# Substitutions in a nanobody against a DUF4242 domain-containing protein

The target is a DUF4242 domain-containing protein from Rhodobacterales: MSLQLLCRLDTTDPAALRAALSDDAEDQRNAGLSLLQLWTEDGANTLWCLFEANDRAKAEAWLQRAAADTHGRRAGVTGSQAHFLRTA

Our starting nanobody, numbered sequentially along its chain: EVQLVESGGGLVQPGGSLRLSCAASGFTIGDYSISWVRQAPGKGLEWVSYISGGEGRTNYADSVKGRFTISRDNSKNTLYLQMNSLRAEDTASYYCARFEDGLWMFDVWGQGTLVTVSS

Structure prediction before any mutation:
């Protein structure tokens, strides 16, 4: 079954974070990630992203690069989570 | 106490090689994904390579592929970065950093070791 990556991003500036995610589209594609869904959490400053992950190793590298990139904090990120998932 | 300590940096000529070490204490290095991340003078952080916990899957930034090799020796609780064919643009402080599963962040950083590539 296909591998998926579910991400949660808490932020003080949801618009800036959404723009940053859009600007990252080429790096996501090069990492084998296809954005399937982007949500804003009702009543919270939280974005949820669901990706199809076509290459586990490249997706892991993308997570490491994103964690190292200090620009994420400029979009007001205050918390984050990422989980690799498969259909049960 | 959880700690990472890098060593092995120094001055090297272009085309040369160095091996960096990252000694872990307070946790088992093989249970975590660990990365090398570098910072050139006056620049931001650039991710270089990681090795995953468990099976030891590796990946590299395009800028270092084919020249750098990450490895781990669980019996010594130590991570290595073998750097070959060094270039001036590899000049940086090199850090190892532990990735916290599920939190999408590095929670333990070493103090760094300086690599200078200059003729």
């Amino acid at each position: 079954m296909s591998l998926q990556l579910l991400c949660r991003l808490d932020t003080t500036d949801p618009a800036a974070l959404r723009a940053a995610l859009s600007d990252d589209a080429e790096d996501q594609r090069n990492a084998g990630l296809s954005l399937l869904q982007l949500w804003t959490e009702d009543g919270a400053n939280t974005l949820w992203c669901l990706f199809e992950a076509n290459d586990r190793a490249k997706a892991e590298a993308w997570l490491q690069r994103a964690a190292a990139d200090t620009h994420g904090r400029r979009a007001g990120v205050t918390g984050s989570q990422a989980h690799f998932l498969r259909t049960a | 106490e959880v700690q990472l300590v890098e060593s092995g940096g120094g001055l090297v000529q272009p085309g040369g090689s160095l091996r960096l070490s990252c000694a872990a204490s307070g946790f088992t290095i093989g249970d975590y994904s660990i990365s090398w991340v570098r910072q050139a003078p006056g620049k931001g952080l650039e991710w270089v390579s990681y090795i995953s916990g468990g099976e030891g899957r590796t990946n590299y930034a395009d800028s270092v592929k084919g020249r750098f090799t990450i490895s781990r020796d669980n019996s010594k609780n130590t991570l290595y970065l073998q750097m070959n064919s060094l270039r001036a643009e590899d000049t940086a402080s090199y850090y190892c950093a532990r990735f916290e599963d599920g939190l999408w962040m590095f929670d333990v950083w070493g103090q760094g070791t300086l690599v200078t590539v200059s003729s």

Every structure and binding outcome here is computed, and none comes from an experiment.

1. We begin with Phe106Ser in the binder's CDR3 loop, where the phenylalanine lies against the target's Gln64, Ala67 and Ala68. Under this substitution, predicted affinity moves sharply downward from our baseline, the starting design. The candidate has no reliable modelled position on the target, so we cannot inspect its contacts. A small, polar serine probably cannot cover that stretch of helix as the ring does.

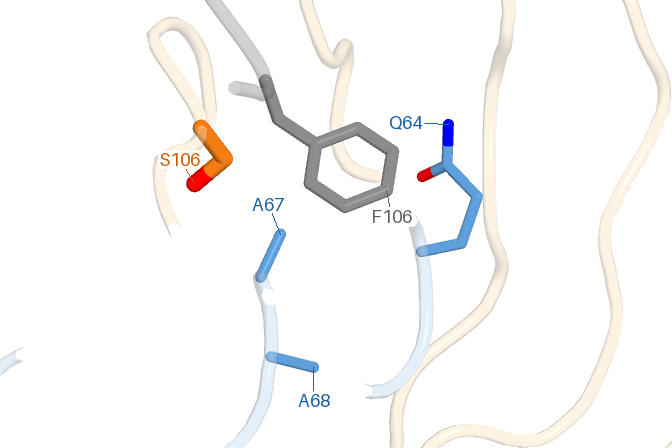
Phe106Ser is shown with the old side chain in gray, the new one in orange, and target residues Gln64, Ala67 and Ala68 in blue. Dashes in these pictures mark polar contacts in a single prediction; the discussion ignores those that don't recur across predictions.

2. Next is Gly102His, also in CDR3, where the glycine makes a backbone-to-backbone hydrogen bond with Ala82 on a target strand. This candidate's predicted affinity probably stays level with the baseline, and we keep glycine. Histidine rests against the target's His83, but the backbone bond is gone, so the gain and the loss may cancel.

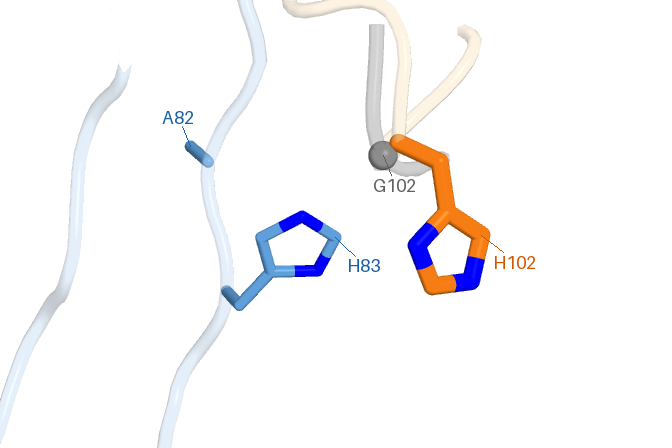
Gly102His appears beside the target's Ala82 and His83.

3. Now we pair Asn59Val in CDR2 with Gly102Tyr. The asparagine hydrogen-bonds to the backbone of target Ala57 and touches Ala61, while the glycine has its bond to Ala82. Against the baseline, predicted affinity comes out similar, and neither substitution is kept. Valine only grazes Ala57 and Ala61, and tyrosine only brushes the target's Ser80 and Gln81. The binder's Val37 and Tyr50 also lose contacts, which suggests that these parts of the interface are fairly forgiving.

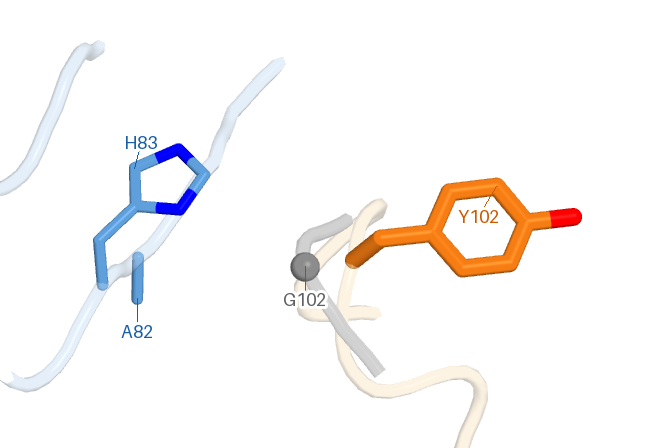
Gly102Tyr is drawn with target residues Ala82 and His83.

4. This candidate combines Ser35Leu in CDR1 with Phe106Asn. The serine hydrogen-bonds to the target's Gln64, which the phenylalanine also covers, along with Ala67 and Ala68. Introduce both and what you get is a steep decline in predicted binding. No dependable complex emerges. Losing the ring could be enough, as it is in candidate 1, so we cannot judge the leucine separately.

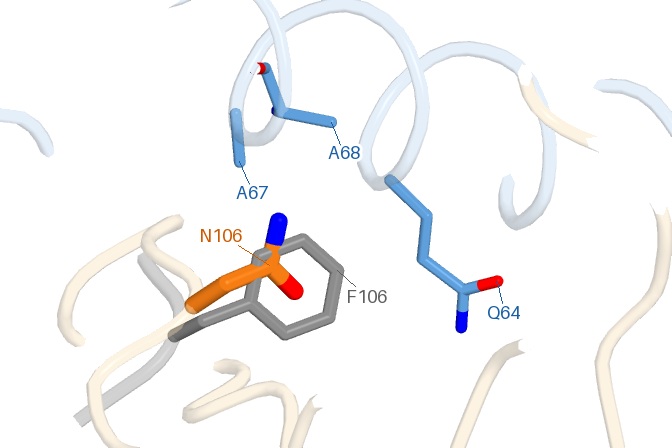
Phe106Asn is seen with the target's Gln64, Ala67 and Ala68.

5. Consider Tyr50Gln in CDR2. The tyrosine lies across the target's Glu60, Ala61 and Gln64, and hydrogen-bonds to Glu60 and the backbone of Ala57. Predicted affinity after the substitution stands about level with that of the baseline, so tyrosine stays. Glutamine touches only Gln64 and hydrogen-bonds to it. Elsewhere in the binder, Trp47 gains a bond to Gln64 and Asn59 settles against Ala57, while Val37 leaves target Ala68. The new contacts seem to make up for the old.

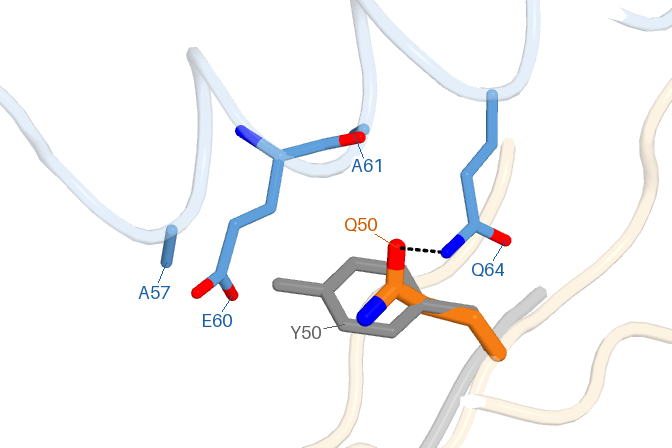
Tyr50Gln is shown among target residues Ala57, Glu60, Ala61 and Gln64.

6. Here we have Ser35Lys with Arg57Thr. The serine bonds to target Gln64, and the CDR2 arginine forms a salt bridge with target Glu60 while sitting near the like-charged Arg56. Swapped into the baseline, the pair severely impairs predicted binding. The nanobody can no longer be placed with any certainty. A long, charged lysine may not fit where serine sits, and the lost salt bridge may matter too, but we cannot separate the two effects.

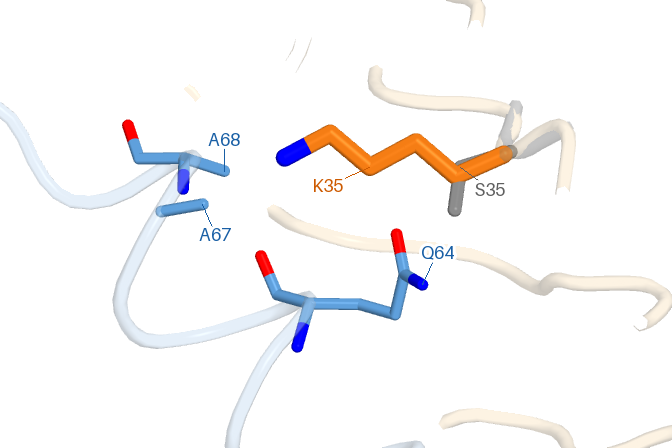
Ser35Lys, laid onto the earlier design's pose, appears with the target's Gln64, Ala67 and Ala68.

7. Asn59Val returns, now with Trp104Tyr in CDR3. The asparagine contacts target Ala57 and Ala61. The tryptophan reaches between the target's helix, at Trp62, Leu63 and Ala66, and its strands, at Cys7, Leu9 and Ser80 through Ala82. It also hydrogen-bonds to the Leu63 backbone and, through its own backbone, to Ser80. Under these substitutions, predicted affinity moves downward, and the binding geometry is uncertain. Since valine is tolerated in candidate 3, suspicion falls on tyrosine, whose single ring probably fills the pocket less well.

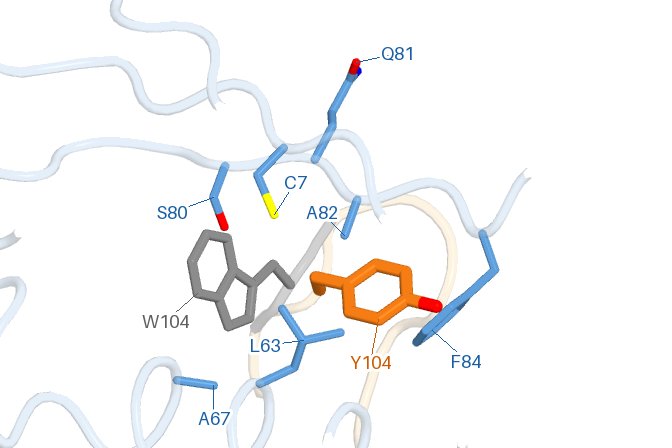
Trp104Tyr is drawn with target residues including Cys7, Leu63, Ser80 and Ala82.

8. Phe106Gly removes the binder side chain that covers target Gln64, Ala67 and Ala68. This candidate's predicted affinity probably sinks far below the baseline. There is no trustworthy structure to read, but the chemistry offers a likely reason. Alanines leave a shallow, nonpolar patch on a helix, which a broad ring can cover and glycine cannot.

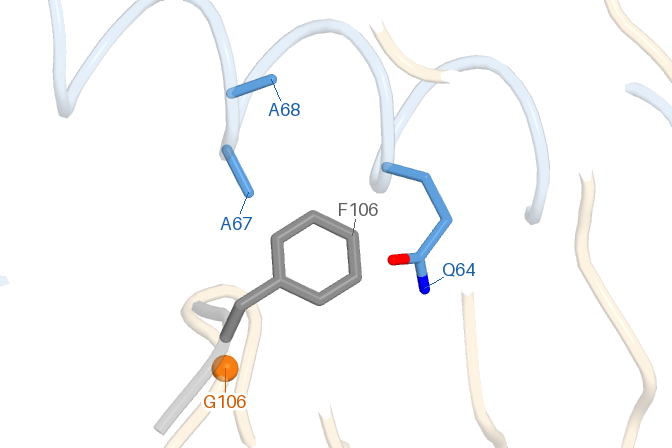
Phe106Gly is pictured with the target's Gln64, Ala67 and Ala68.

9. With Trp104His, we change only the tryptophan lodged between the target's helix and strands. Set against the baseline, predicted affinity is lower, and the candidate finds no well-defined seat. Histidine keeps a ring nitrogen that can donate a hydrogen bond, but it is smaller and more polar. Together with the tyrosine result, this suggests that a donor alone is insufficient in this pocket.

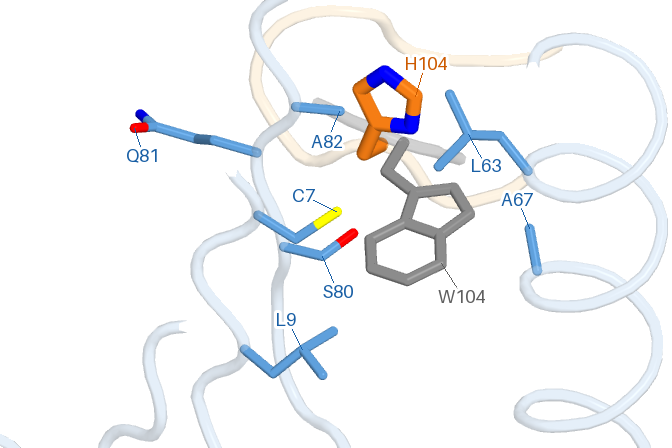
Trp104His is shown with target residues including Cys7, Leu9, Leu63 and Ala82.

10. Now take Tyr50Phe with Gly102Thr. The tyrosine lies on the target helix and bonds to Ala57 and Glu60, while the glycine pairs with the backbone of Ala82. Introduce these and you get an improvement in predicted binding, so both enter the baseline. Phenylalanine gives up the hydrogen bonds but touches Ala57, Glu60, Ala61 and Gln64, and threonine preserves the backbone pairing. The binder's Arg57 and Asn59 also gain packing against target Arg56 and Ala57, respectively. Threonine may steady a strand-like backbone, or the ring may sit better without its hydroxyl; neither can take the credit alone.

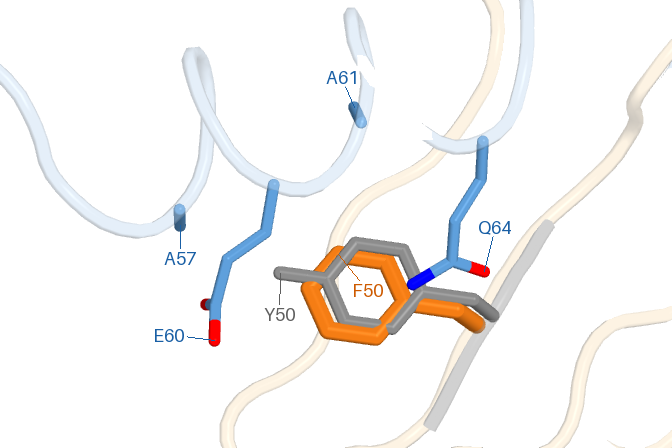
Tyr50Phe appears with the target's Ala57, Glu60, Ala61 and Gln64.

11. Asp101Glu lengthens a CDR3 side chain that makes only glancing contact with target Ala82. Predicted affinity afterward stands above that of the baseline, and we carry glutamate forward. It forms a salt bridge with the target's Arg56 and leans on Phe84, although it also approaches the like-charged Glu60. The binder's Ser33 and Trp47 gain hydrogen bonds to target Gln64. The extra methylene probably brings within reach a surface that aspartate misses.

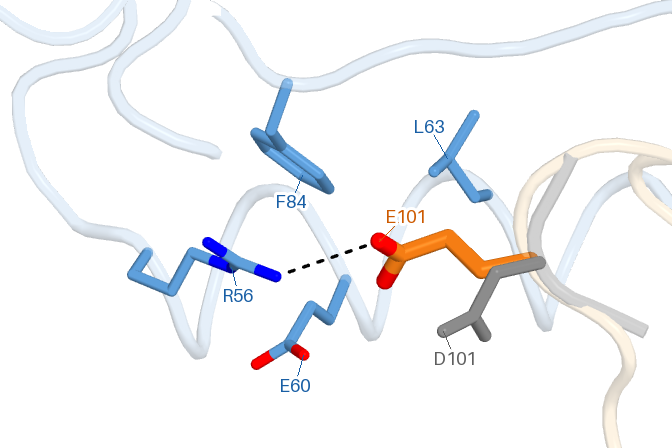
Asp101Glu is drawn among target residues Arg56, Glu60, Leu63 and Phe84.

12. Phe50Leu replaces the CDR2 ring spanning target Ala57, Glu60, Ala61 and Gln64. Swapped into the baseline, it does not appreciably alter predicted binding, and phenylalanine remains. Leucine reaches just Ala61 and Gln64. The binder's Trp104 regains a backbone bond to target Ser80, while Trp47 loses its bond to Gln64 and Arg57 its packing against Arg56. As with glutamine earlier, position 50 appears to manage without an aromatic ring.

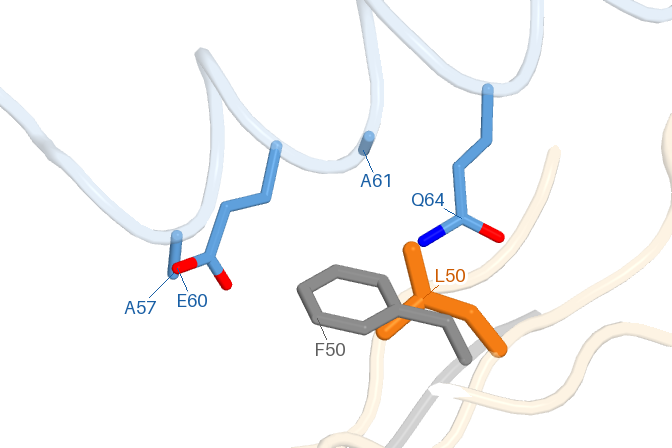
Phe50Leu is seen beside the target's Ala57, Glu60, Ala61 and Gln64.

13. This candidate joins Glu101Ser to Phe106Gly. The glutamate engages target Arg56 and Phe84, and the phenylalanine covers Gln64, Ala67 and Ala68. Under the pair, predicted affinity moves far downward, with no credible bound arrangement. Phe106Gly alone causes a large predicted loss in candidate 8, so we learn little about serine at position 101.

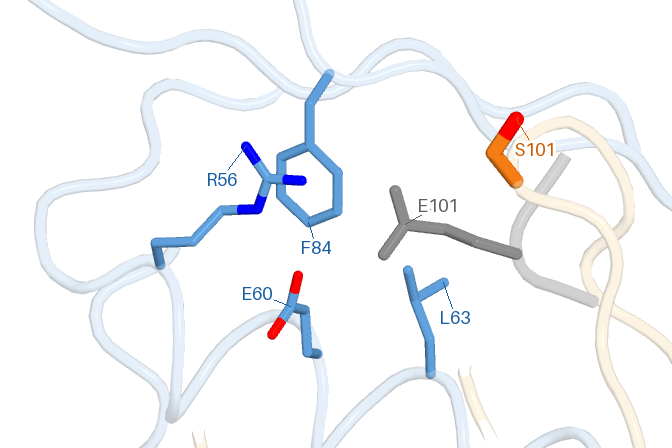
Glu101Ser is shown with target residues Arg56, Glu60, Leu63 and Phe84.

14. Next come Ser35Asp and Leu103Arg. The serine bonds to target Gln64, and the CDR3 leucine bonds through its backbone to target Ser80. The candidate's predicted affinity probably falls far below the baseline, and its contacts cannot be assigned. Either new charge could be costly to bury. Every candidate that replaces Ser35 has fared badly, which hints at a tight site, though each carries a second substitution.

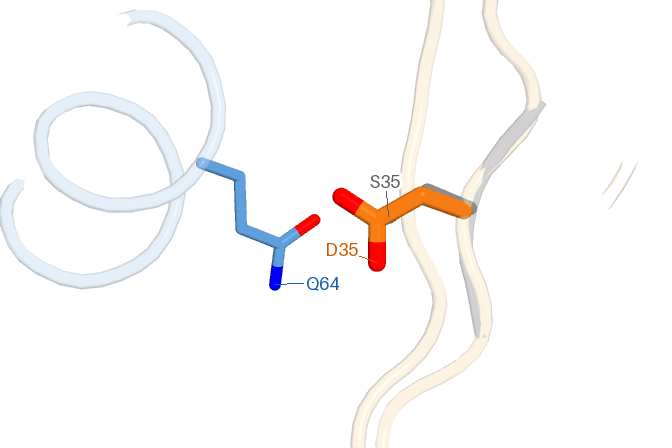
Ser35Asp, superimposed on the earlier design's pose, is drawn with the target's Gln64.

15. Phe106Val puts a small, branched hydrophobic side chain in place of the ring over target Gln64, Ala67 and Ala68. Compared with the baseline, predicted affinity is much lower, and the complex is poorly defined. Valine thus joins serine, asparagine and glycine. Being nonpolar is apparently not enough here, and the position probably needs the reach and flat face of the ring.

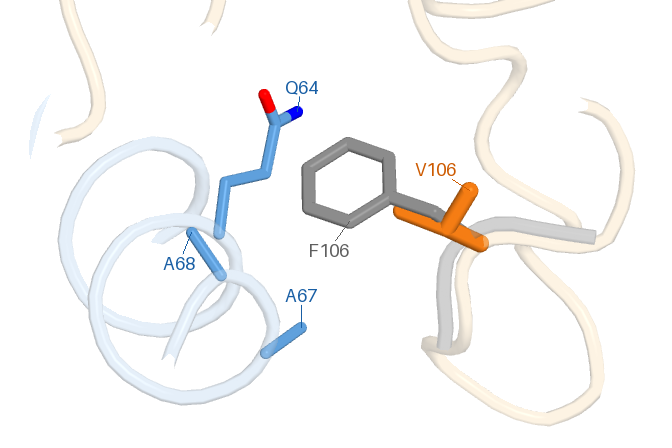
Phe106Val appears alongside target residues Gln64, Ala67 and Ala68.

16. Glu101Val puts the same small side chain in place of the glutamate, which bridges to target Arg56, touches Phe84 and sits near Glu60. Predicted affinity now stands above that of the baseline, and valine is carried forward. It nestles against Glu60 and Phe84. The binder's Ser33 switches its hydrogen bond from Gln64 to Glu60, and Phe99 gains contact with Glu60. The binder's Arg57 loses both its salt bridge to Glu60 and its like-charge encounter with Arg56. Relieving repulsion while keeping contact with Phe84 plausibly outweighs the lost salt bridges. In hindsight, glutamate's advantage over aspartate may owe more to reaching Phe84 than to its charge.

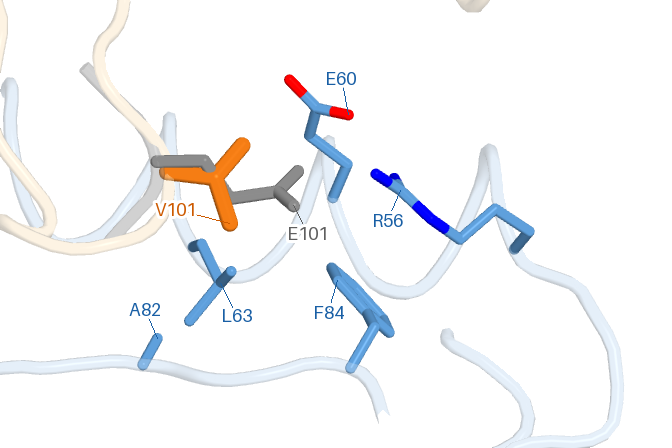
Glu101Val is pictured with the target's Arg56, Glu60, Leu63, Ala82 and Phe84.

17. Trp104Phe changes the residue that spans the target pocket from Cys7 and Leu9 to Trp62 and bonds to the Leu63 backbone. Swapped into the baseline, it greatly impairs predicted binding. Phenylalanine still touches Leu63, Ala66 and Ser80 through Ala82, and adds Ala67, but it misses Cys7, Leu9 and Trp62 and cannot make the hydrogen bond. The binder's Ser33, Trp47 and Phe99 also lose contacts, while Arg57 resumes its earlier charge interactions. The pocket seems to need tryptophan's full double ring, which tyrosine and histidine also lack.

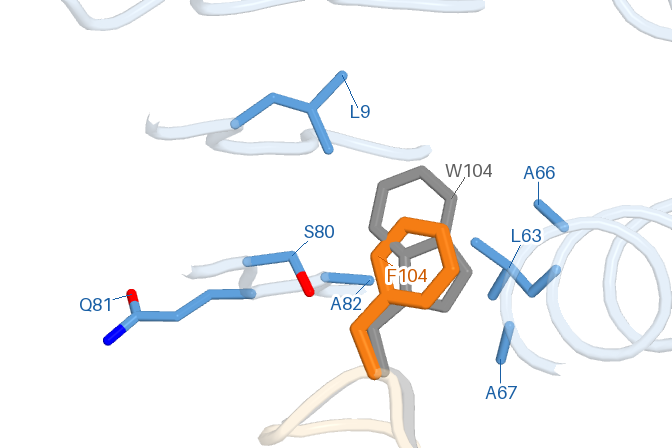
Trp104Phe is shown with target residues including Leu9, Leu63, Ala66 and Ala82.

18. Phe99Leu alters a CDR3 ring that rests on the target's Glu60, Leu63 and Gln64. Under this substitution, predicted affinity moves steeply downward, so the baseline stands. No convincing complex is available to explain why. Leucine may simply be too small, or the wrong shape, to span that turn of helix.

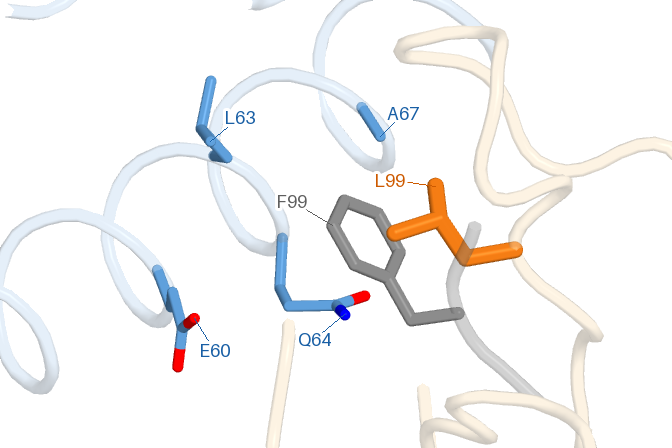
Phe99Leu is drawn beside target residues Glu60, Leu63, Gln64 and Ala67.

The best design overall is candidate 16, which is predicted to bind far better than the start and has a confidently modelled interface. Relative to the starting nanobody, it carries Tyr50Phe, Gly102Thr and Asp101Val, the last reached by way of glutamate.

Its sequence is: EVQLVESGGGLVQPGGSLRLSCAASGFTIGDYSISWVRQAPGKGLEWVSFISGGEGRTNYADSVKGRFTISRDNSKNTLYLQMNSLRAEDTASYYCARFEVTLWMFDVWGQGTLVTVSS

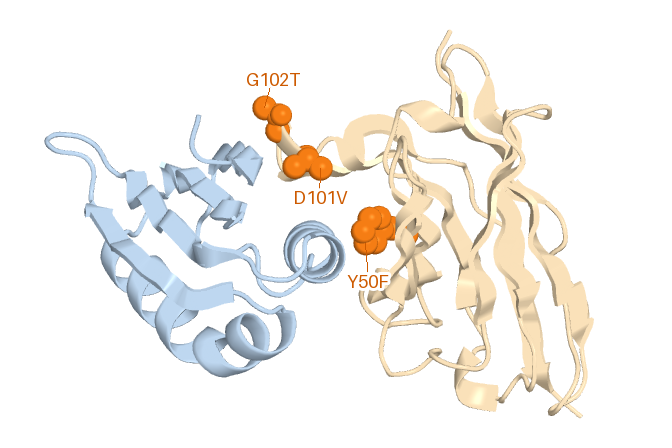
The whole final complex shows the target in pale blue and the binder in pale orange, with side chains that differ from the start as orange spheres.

So what does this target want from a binder? Above all, the predictions favor large aromatic side chains in CDR3: Trp104 in the pocket between helix and strands, and Phe99 and Phe106 along the helix. They also favor a compact, uncharged residue such as valine at binder position 101, beside the target's Glu60 and Phe84. Threonine at 102, which keeps the backbone bond to target Ala82, is favored together with phenylalanine at 50, although position 50 accepts other side chains.

In the modelled complex, the target's Gln64 is a hub, hydrogen-bonded by the binder's Ser35 and framework Trp47, and keeping that small serine is the cautious choice. The predictions argue against shrinking the rings at 99, 104 or 106, even to other hydrophobic residues. More tentatively, they argue against bulk or charge at 35, and against a salt bridge that brings a like charge close by.